# Substitutions in an antibody Fv against a 4Fe-4S ferredoxin-type protein

The target is a bacterial 4Fe-4S ferredoxin-type domain-containing protein.

Target sequence: MEPSEKGKGTWEGVPREEIPWFPHILDDLCDGCEACVKFCSFGVYEYDERTNKVKVANPFNCVVRCSGCAAKCEPKAIVFPPLEILETFRKR

Starting heavy (HC) and light (LC) chains, each numbered sequentially: VH: DVQLQESGPGLVKPSQSLSLTCTVTGYSITKINGLNWIRQFPGNKLEWMGYIKYKDYIDYNPSLKSRISITRDTSKNQFFLQLNSVTTEDTATYYCAINKEMTEYWGQGTLVTVSA VL: DIVLTQSPTIMSVSPGEKVTLTCSASSSDVSGVMYWYQQKPGSSPKVWIYSESQLASGVPARFSGSGSGTSYSLTISSMEAEDAASYFCLQYDDTTFTFGGGTKLELK

Structure prediction before any mutation:
């Protein structure tokens, strides 16, 4: 079945899994402090013991337009897409 | 087939401690970023009590912080609530809840009455 | 501390009518993330809307969310009998969750 059947809901009529809204980690800046892991209530992040850095383990658990975790990242290693990308996914 | 069930005494005397167990079946609590306790008072008001996150990071409702403890036992796939120094105002239906893949699973709730 | 105010406490609506439920926050600080829950009698609450506009799985398309800052709403474009329930807003603010007092939506 299509990704929309993974049970992550819809954003303005579009299955969540079709929208590339999720954080990206700038590996060079991440210090592995796990502030984002502690903050995120949706389990988007996991600690990667191979690199001692944080990885985006479940990108589609991130809620569309949510970006509050970036403010918790003191090295500023977390980036999100510009909000303008969402206009390309609106139904109509 | 993920299920949660709250268990514990339904009646607690004032000044004692309220202790509840959440038993989770169908999914390992080691894989979950969100082990929650929520209560609902007579009159339907809801209160989030606390949350164990990935790697055992814990946050409590500030109004309860001095008297609440949430813990887990991954070998039994259970997590626990302890609320100390209860009063009749702690009478409520207590729920446990977890998040799996953006789906929330809640127990049925258990009524705890605080009465002399 | 954030206080979420939902009014009215009870709303009666005829089938087919548009419903708008409101949630006002005492502050728009920090996370600013708003959620909506539905609860039917005898059942536990279920998340209904994430943030302002993402519907949880299984939620009918007649539901929508909107809002920003301190003012948020949940809208049902056309009331159906199965929508009669209590609705709660929830805000995540700096590691804690706060519920609003709820609005009971009844079918007239």
């Amino acid at each position: 079945m299509e990704p929309s059947e993974k049970g992550k809901g819809t954003w303005e009529g579009v299955p969540r899994e079709e929208i590339p809204w999720f954080p990206h980690i700038l590996d060079d800046l991440c210090d592995g402090c796990e502030a984002c892991v502690k903050f995120c209530s949706f389990g988007v992040y996991e600690y990667d013991e191979r690199t001692n850095k944080v990885k985006v383990a479940n990108p589609f658990n991130c809620v569309v337009r949510c970006s509050g975790c970036a403010a918790k990242c003191e090295p500023k290693a977390i980036v999100f897409p510009p909000l303008e990308i969402l206009e390309t996914f609106r139904k109509r | 087939d993920v299920q949660l069930q709250e268990s514990g005494p339904g009646l607690v005397k004032p000044s004692q401690s309220l202790s509840l167990t959440c038993t989770v079946t169908g999914y390992s609590i080691t894989k979950i970023n969100g082990l929650n306790w929520i209560r609902q008072f007579p009159g339907n008001k809801l209160e989030w009590m606390g949350y164990i996150k990935y790697k055992d990071y814990i946050d409590y409702n500030p109004s309860l912080k001095s008297r609440i403890s949430i813990t887990r036992d991954t070998s039994k796939n259970q997590f626990f609530l302890q609320l100390n120094s209860v009063t009749t105002e702690d009478t409520a239906t207590y729920y446990c809840a977890i998040n799996k893949e953006m789906t929330e699973y809640w127990g049925q709730g258990t009524l705890v009455t605080v009465s002399a | 501390d954030i206080v979420l105010t939902q009014s009215p406490t009870i709303m009666s609506v005829s089938p087919g009518e548009k419903v708008t439920l409101t949630c006002s926050a005492s502050s728009s600080d920090v996370s600013g993330v708003m959620y909506w829950y539905q609860q039917k009698p005898g059942s536990s609450p279920k998340v209904w809307i994430y943030s302002e506009s993402q519907l949880a799985s299984g939620v009918p398309a007649r539901f929508s969310g909107s809002g920003s800052g301190t003012s948020y709403s949940l809208t049902i474009s056309s009331m159906e009998a199965e929508d009669a329930a209590s609705y709660f807003c929830l805000q995540y603010d700096d590691t804690t969750f706060t519920f609003g007092g709820g609005t009971k939506l009844e079918l007239k």

All structures here are computed, and every effect on binding is a prediction that no experiment has tested.

## Step 1: LC Y92L

LC Y92, in CDR-L3, rests against target F39 and hydrogen-bonds to its backbone. What happens with leucine here?

Prediction: The design ranks about level with the start, which remains the template, the best design so far. Leucine makes no lasting contact, but new hydrogen bonds from HC K53 to target F39 and S41 may compensate.

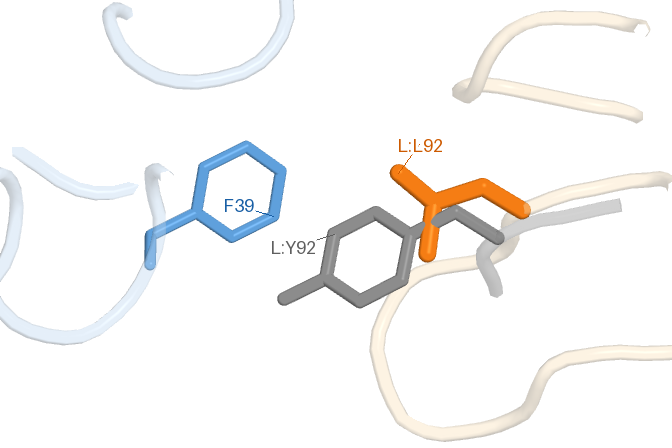
LC Y92L beside target F39, with the old side chain gray, the new one orange and target residues blue. Throughout, dashed lines are the polar contacts of just the one model drawn; a bond that most other predictions lack is treated as absent in the text.

## Step 2: LC Y50R

Framework residue LC Y50 lies against target F42 and V63. How does arginine compare?

Prediction: It ranks lower. Arginine keeps only the V63 contact, and LC S53 loses its hydrogen bond to target W11. A positive charge probably suits this hydrophobic patch poorly.

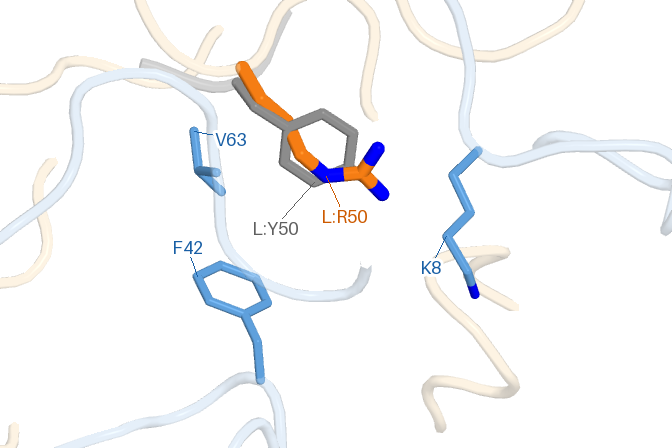
LC Y50R with target K8, F42 and V63.

## Step 3: HC E101R

HC E101, in CDR-H3, forms a salt bridge with target K8. What does reversing its charge do?

Prediction: The substitution is computed to be unfavorable. Arginine pairs with target E5 but sits close to K8, where repulsion likely outweighs the new bridge.

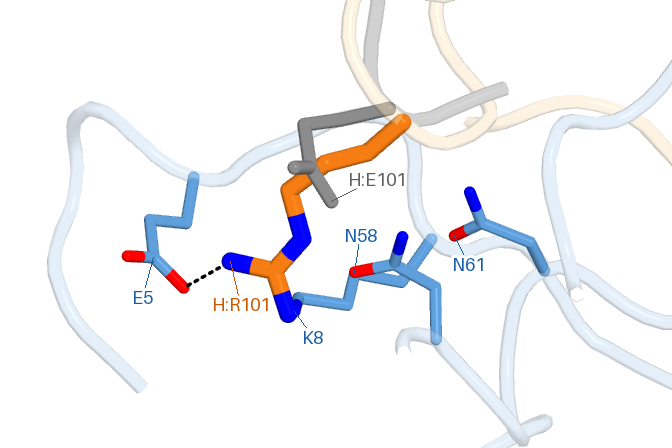
HC E101R among target E5, K8, N58 and N61.

## Step 4: LC E52S

In CDR-L2, LC E52 makes a salt bridge with target R65. How does a small, neutral serine fare?

Prediction: The design ranks lower. Its pose is too uncertain to read, but losing the charge pair is a plausible cause.

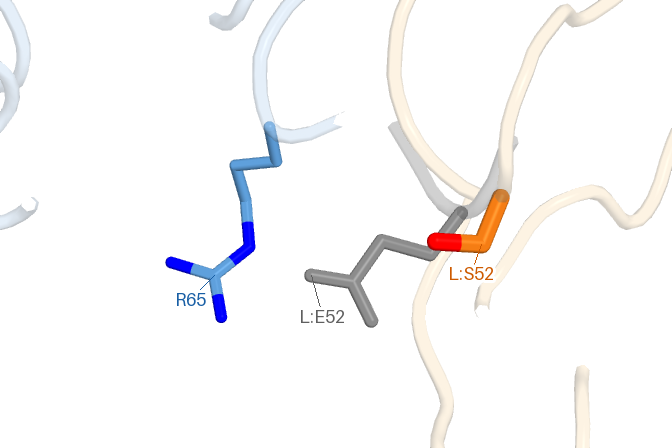
LC E52S beside target R65.

## Step 5: LC S51W and LC E52W

LC S51 only grazes target V63 and V64, while LC E52 pairs with R65. What if both become tryptophan?

Prediction: Together they are computed to be unfavorable, and no reliable pose emerges. Added bulk, the missing negative charge or both could be responsible.

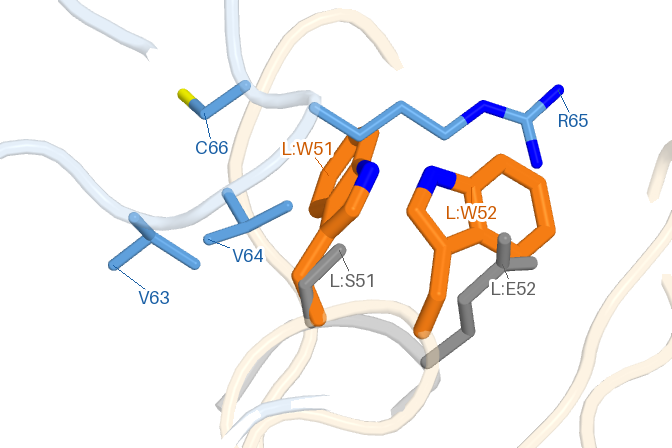
LC S51W and LC E52W with target V63, V64, R65 and C66.

## Step 6: LC F97R

LC F97, in CDR-L3, just brushes target S41. What does arginine change?

Prediction: The ranking is essentially unchanged, so the template stays. Arginine hydrogen-bonds to S41, while LC Y92 stops packing against target F39. Gains and losses across the interface may cancel.

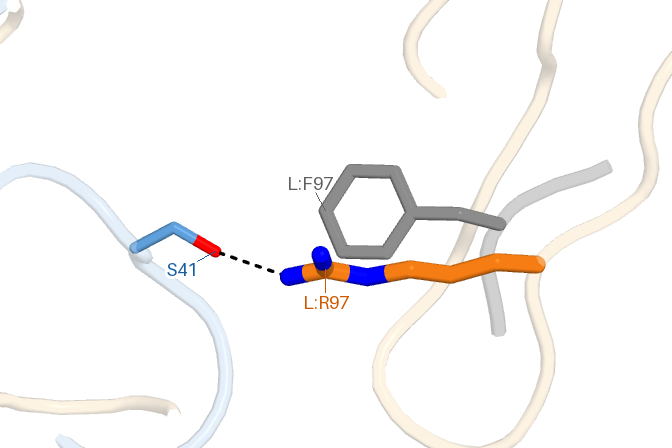
LC F97R next to target S41.

## Step 7: HC Y51R and HC Y54S

In CDR-H2, HC Y51 scarcely reaches target S41, whereas HC Y54 leans on V37 and E46 and hydrogen-bonds to the Y47 backbone. How do arginine and serine, respectively, compare?

Prediction: The pair ranks lower, with no dependable pose. Serine is probably too short to replace the contacts of HC Y54, though the arginine could also contribute.

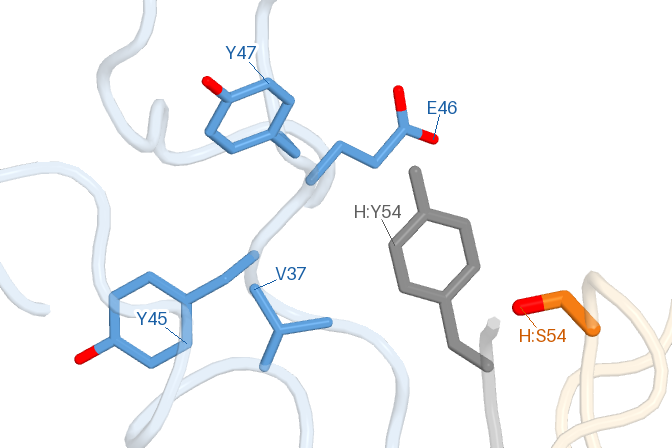
HC Y54S with target V37, Y45, E46 and Y47.

## Step 8: HC G34H and HC M102L

HC G34, in CDR-H1, has no stable target contact, and HC M102, in CDR-H3, sits against target K8, F42 and N61. What follows when they become histidine and leucine?

Prediction: The design ranks higher and becomes the template. Histidine reaches target S41, and leucine retains K8 and F42. HC Y54 gains a hydrogen bond to target E34, while HC K53 loses one to K38. Histidine may fill a gap while leucine preserves hydrophobic packing, but their contributions cannot be separated.

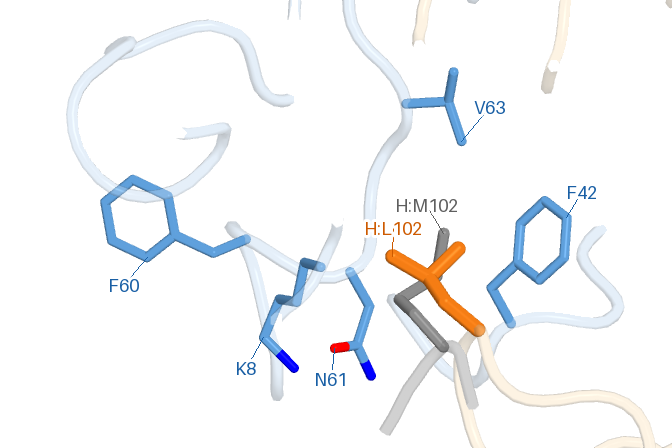
HC M102L among target K8, F42, F60, N61 and V63.

## Step 9: LC V30T

LC V30, in CDR-L1, makes only glancing contact with target G68. What is the effect of threonine, similar in shape but polar?

Prediction: It is computed to be unfavorable. Threonine holds no steady contact, and LC D94 loses its packing against target F39 and K72. The cost may be indirect, through a shift in neighboring loops.

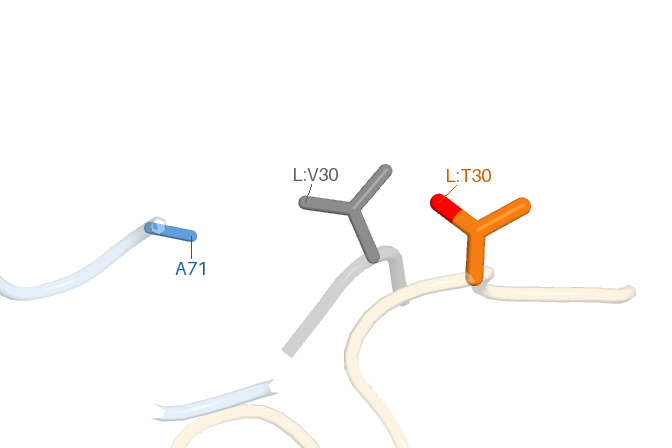
LC V30T with target A71.

## Step 10: LC Y50M

LC Y50 still contacts target F42 and V63. How does methionine fare here?

Prediction: Methionine ranks higher and joins the template. It keeps only the V63 contact. Elsewhere, LC S51 meets target C66, HC H34 hydrogen-bonds to the K38 backbone, and the K72 salt bridge passes from LC D94 to LC D93. LC S31 and LC S57 lose hydrogen bonds.

Arginine also gives up F42 in step 2, so the difference likely lies in methionine offering a flexible, nonpolar chain without a charge.

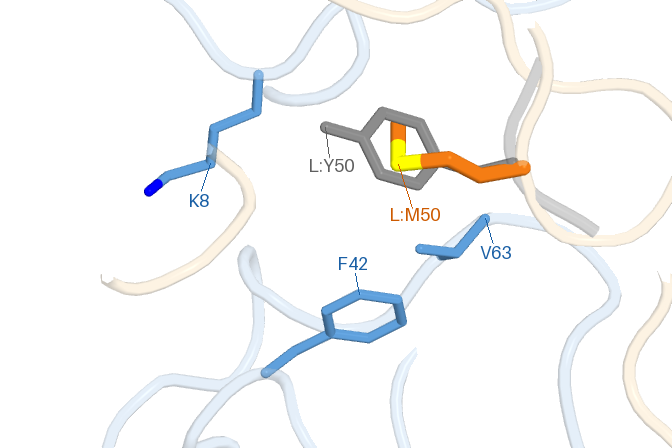
LC Y50M with target K8, F42 and V63.

## Step 11: HC Y54W and HC L102D

HC Y54 now hydrogen-bonds to target E34 and lies against E34, V37 and K38. HC L102 touches target K8, F42 and N61. What do tryptophan and aspartate do in their places?

Prediction: This design ranks far lower and cannot be placed with confidence. Burying a charge against F42 could be costly, and tryptophan may fit poorly, but neither is tested alone.

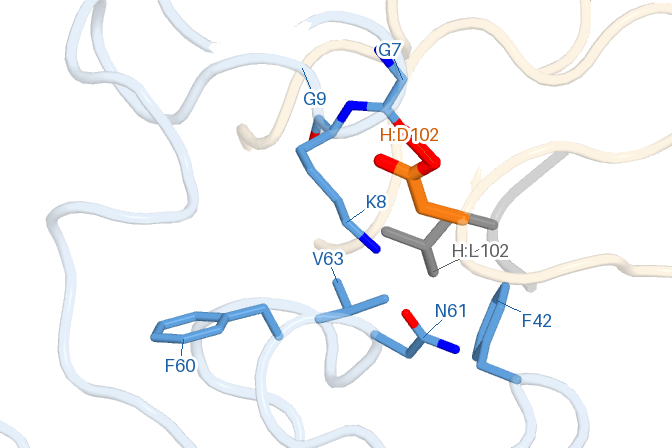
HC L102D with target residues including K8, F42 and N61.

## Step 12: HC E101R and LC V33D

HC E101 pairs with target K8 and touches N61, while LC V33, in CDR-L1, rests on F39 and C66. What if they become arginine and aspartate?

Prediction: The combination is computed to be strongly unfavorable, and its pose is uncertain. HC E101R already ranks lower alone on the earlier template, and a charge facing nonpolar F39 may add to the penalty.

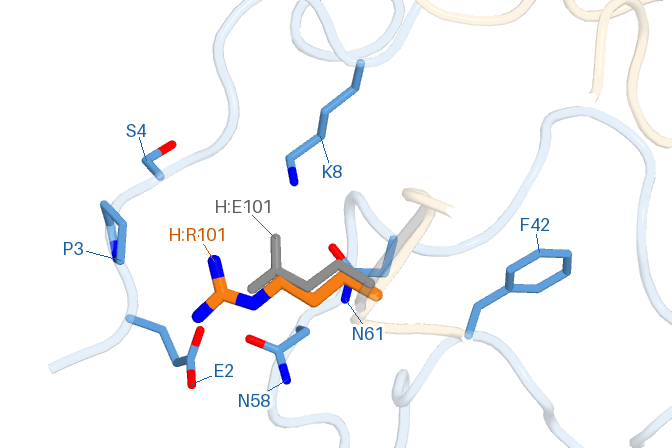
HC E101R with target residues including K8, F42 and N61.

## Step 13: LC Y35W

LC Y35, in CDR-L1, sits against target F42. How does a larger ring compare?

Prediction: Tryptophan ranks lower. It keeps F42 and adds V63, but LC V33 loses target F39 and C66, and LC S51 also loses C66. The extra bulk seems to displace its neighbors.

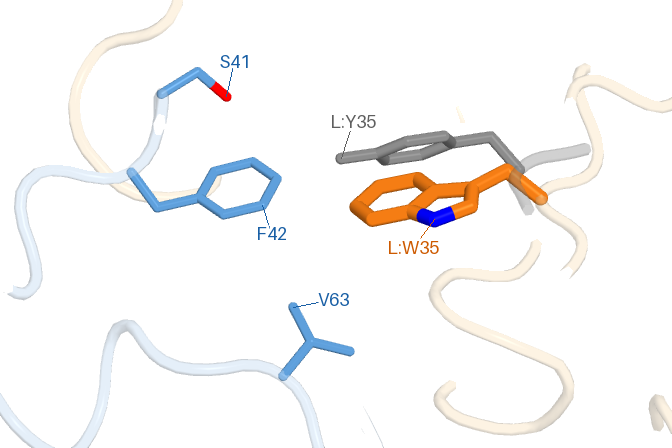
LC Y35W beside target S41, F42 and V63.

## Step 14: LC L55K

LC L55, in CDR-L2, shares a backbone-to-backbone hydrogen bond with target T10. What happens with lysine?

Prediction: The substitution is computed to be unfavorable. The backbone bond survives, so the local contact does not explain the result. Lost packing elsewhere, of LC V33 on target F39 and LC S51 on C66, may matter.

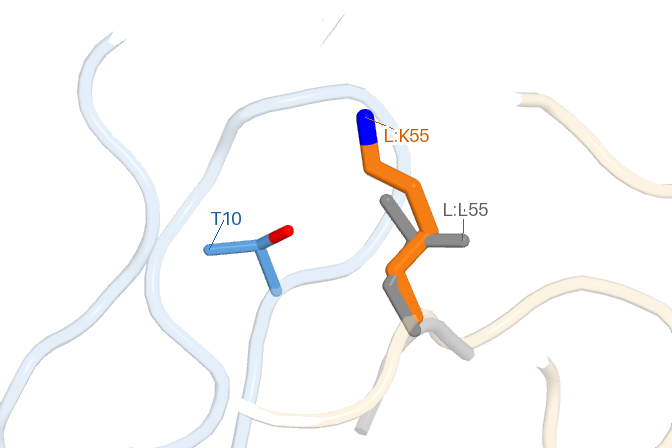
LC L55K next to target T10.

## Step 15: LC S31G and LC S51E

LC S31, in CDR-L1, touches target G68, and LC S51 lies against V63 and C66. How do glycine and glutamate fare at these positions?

Prediction: The pair ranks lower. Glycine hardly reaches G68, while glutamate keeps C66 and trades V63 for R65 without forming a salt bridge. Looser packing at either site could be the cause.

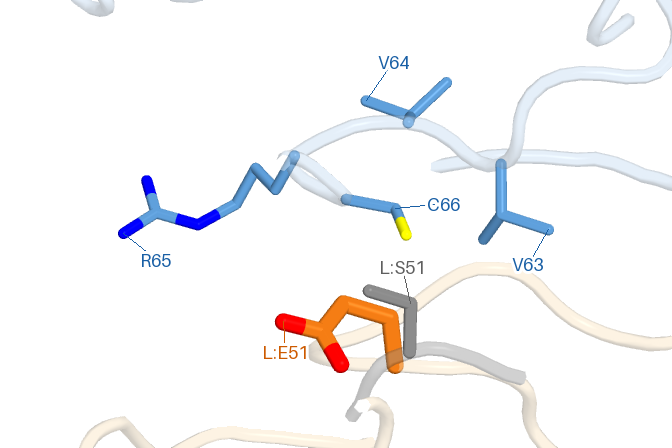
LC S51E with target V63, V64, R65 and C66.

## The design with HC G34H, HC M102L and LC Y50M

The template from step 10 is the best overall. It ranks far higher than the start, and its interface is predicted with moderate confidence.

Final sequences: VH: DVQLQESGPGLVKPSQSLSLTCTVTGYSITKINHLNWIRQFPGNKLEWMGYIKYKDYIDYNPSLKSRISITRDTSKNQFFLQLNSVTTEDTATYYCAINKELTEYWGQGTLVTVSA VL: DIVLTQSPTIMSVSPGEKVTLTCSASSSDVSGVMYWYQQKPGSSPKVWIMSESQLASGVPARFSGSGSGTSYSLTISSMEAEDAASYFCLQYDDTTFTFGGGTKLELK

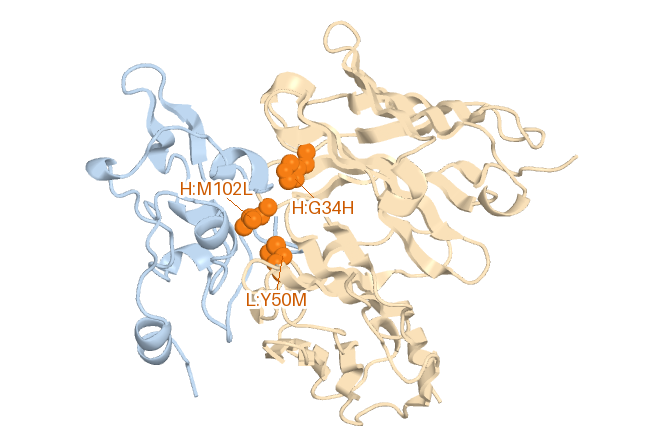
The final complex, with the target pale blue, the binder pale orange and side chains that differ from the start as orange spheres.

## What the predictions favor

Against target F39, F42, V63 and C66, the predictions favor uncharged side chains that pack without crowding: HC L102 and LC V33, Y35, M50 and S51. Size alone is no guide, since methionine outranks tyrosine at LC 50 and tyrosine outranks tryptophan at LC 35.

The target's basic residues call for acidic partners, notably HC E101 for K8 and LC E52 for R65, with LC D93 also meeting K72. The best design places the aromatic HC Y54 across target E34, V37 and K38, and HC H34 against S41, though neither position is varied alone. LC S53, Q54 and L55 supply further hydrogen bonds, while LC 92 tolerates leucine and LC 97 arginine.

The predictions argue against breaking the K8 or R65 salt bridges, putting charges on the hydrophobic patch, or making LC V30 and LC L55 polar. A new contact is best judged alongside what its neighbors lose.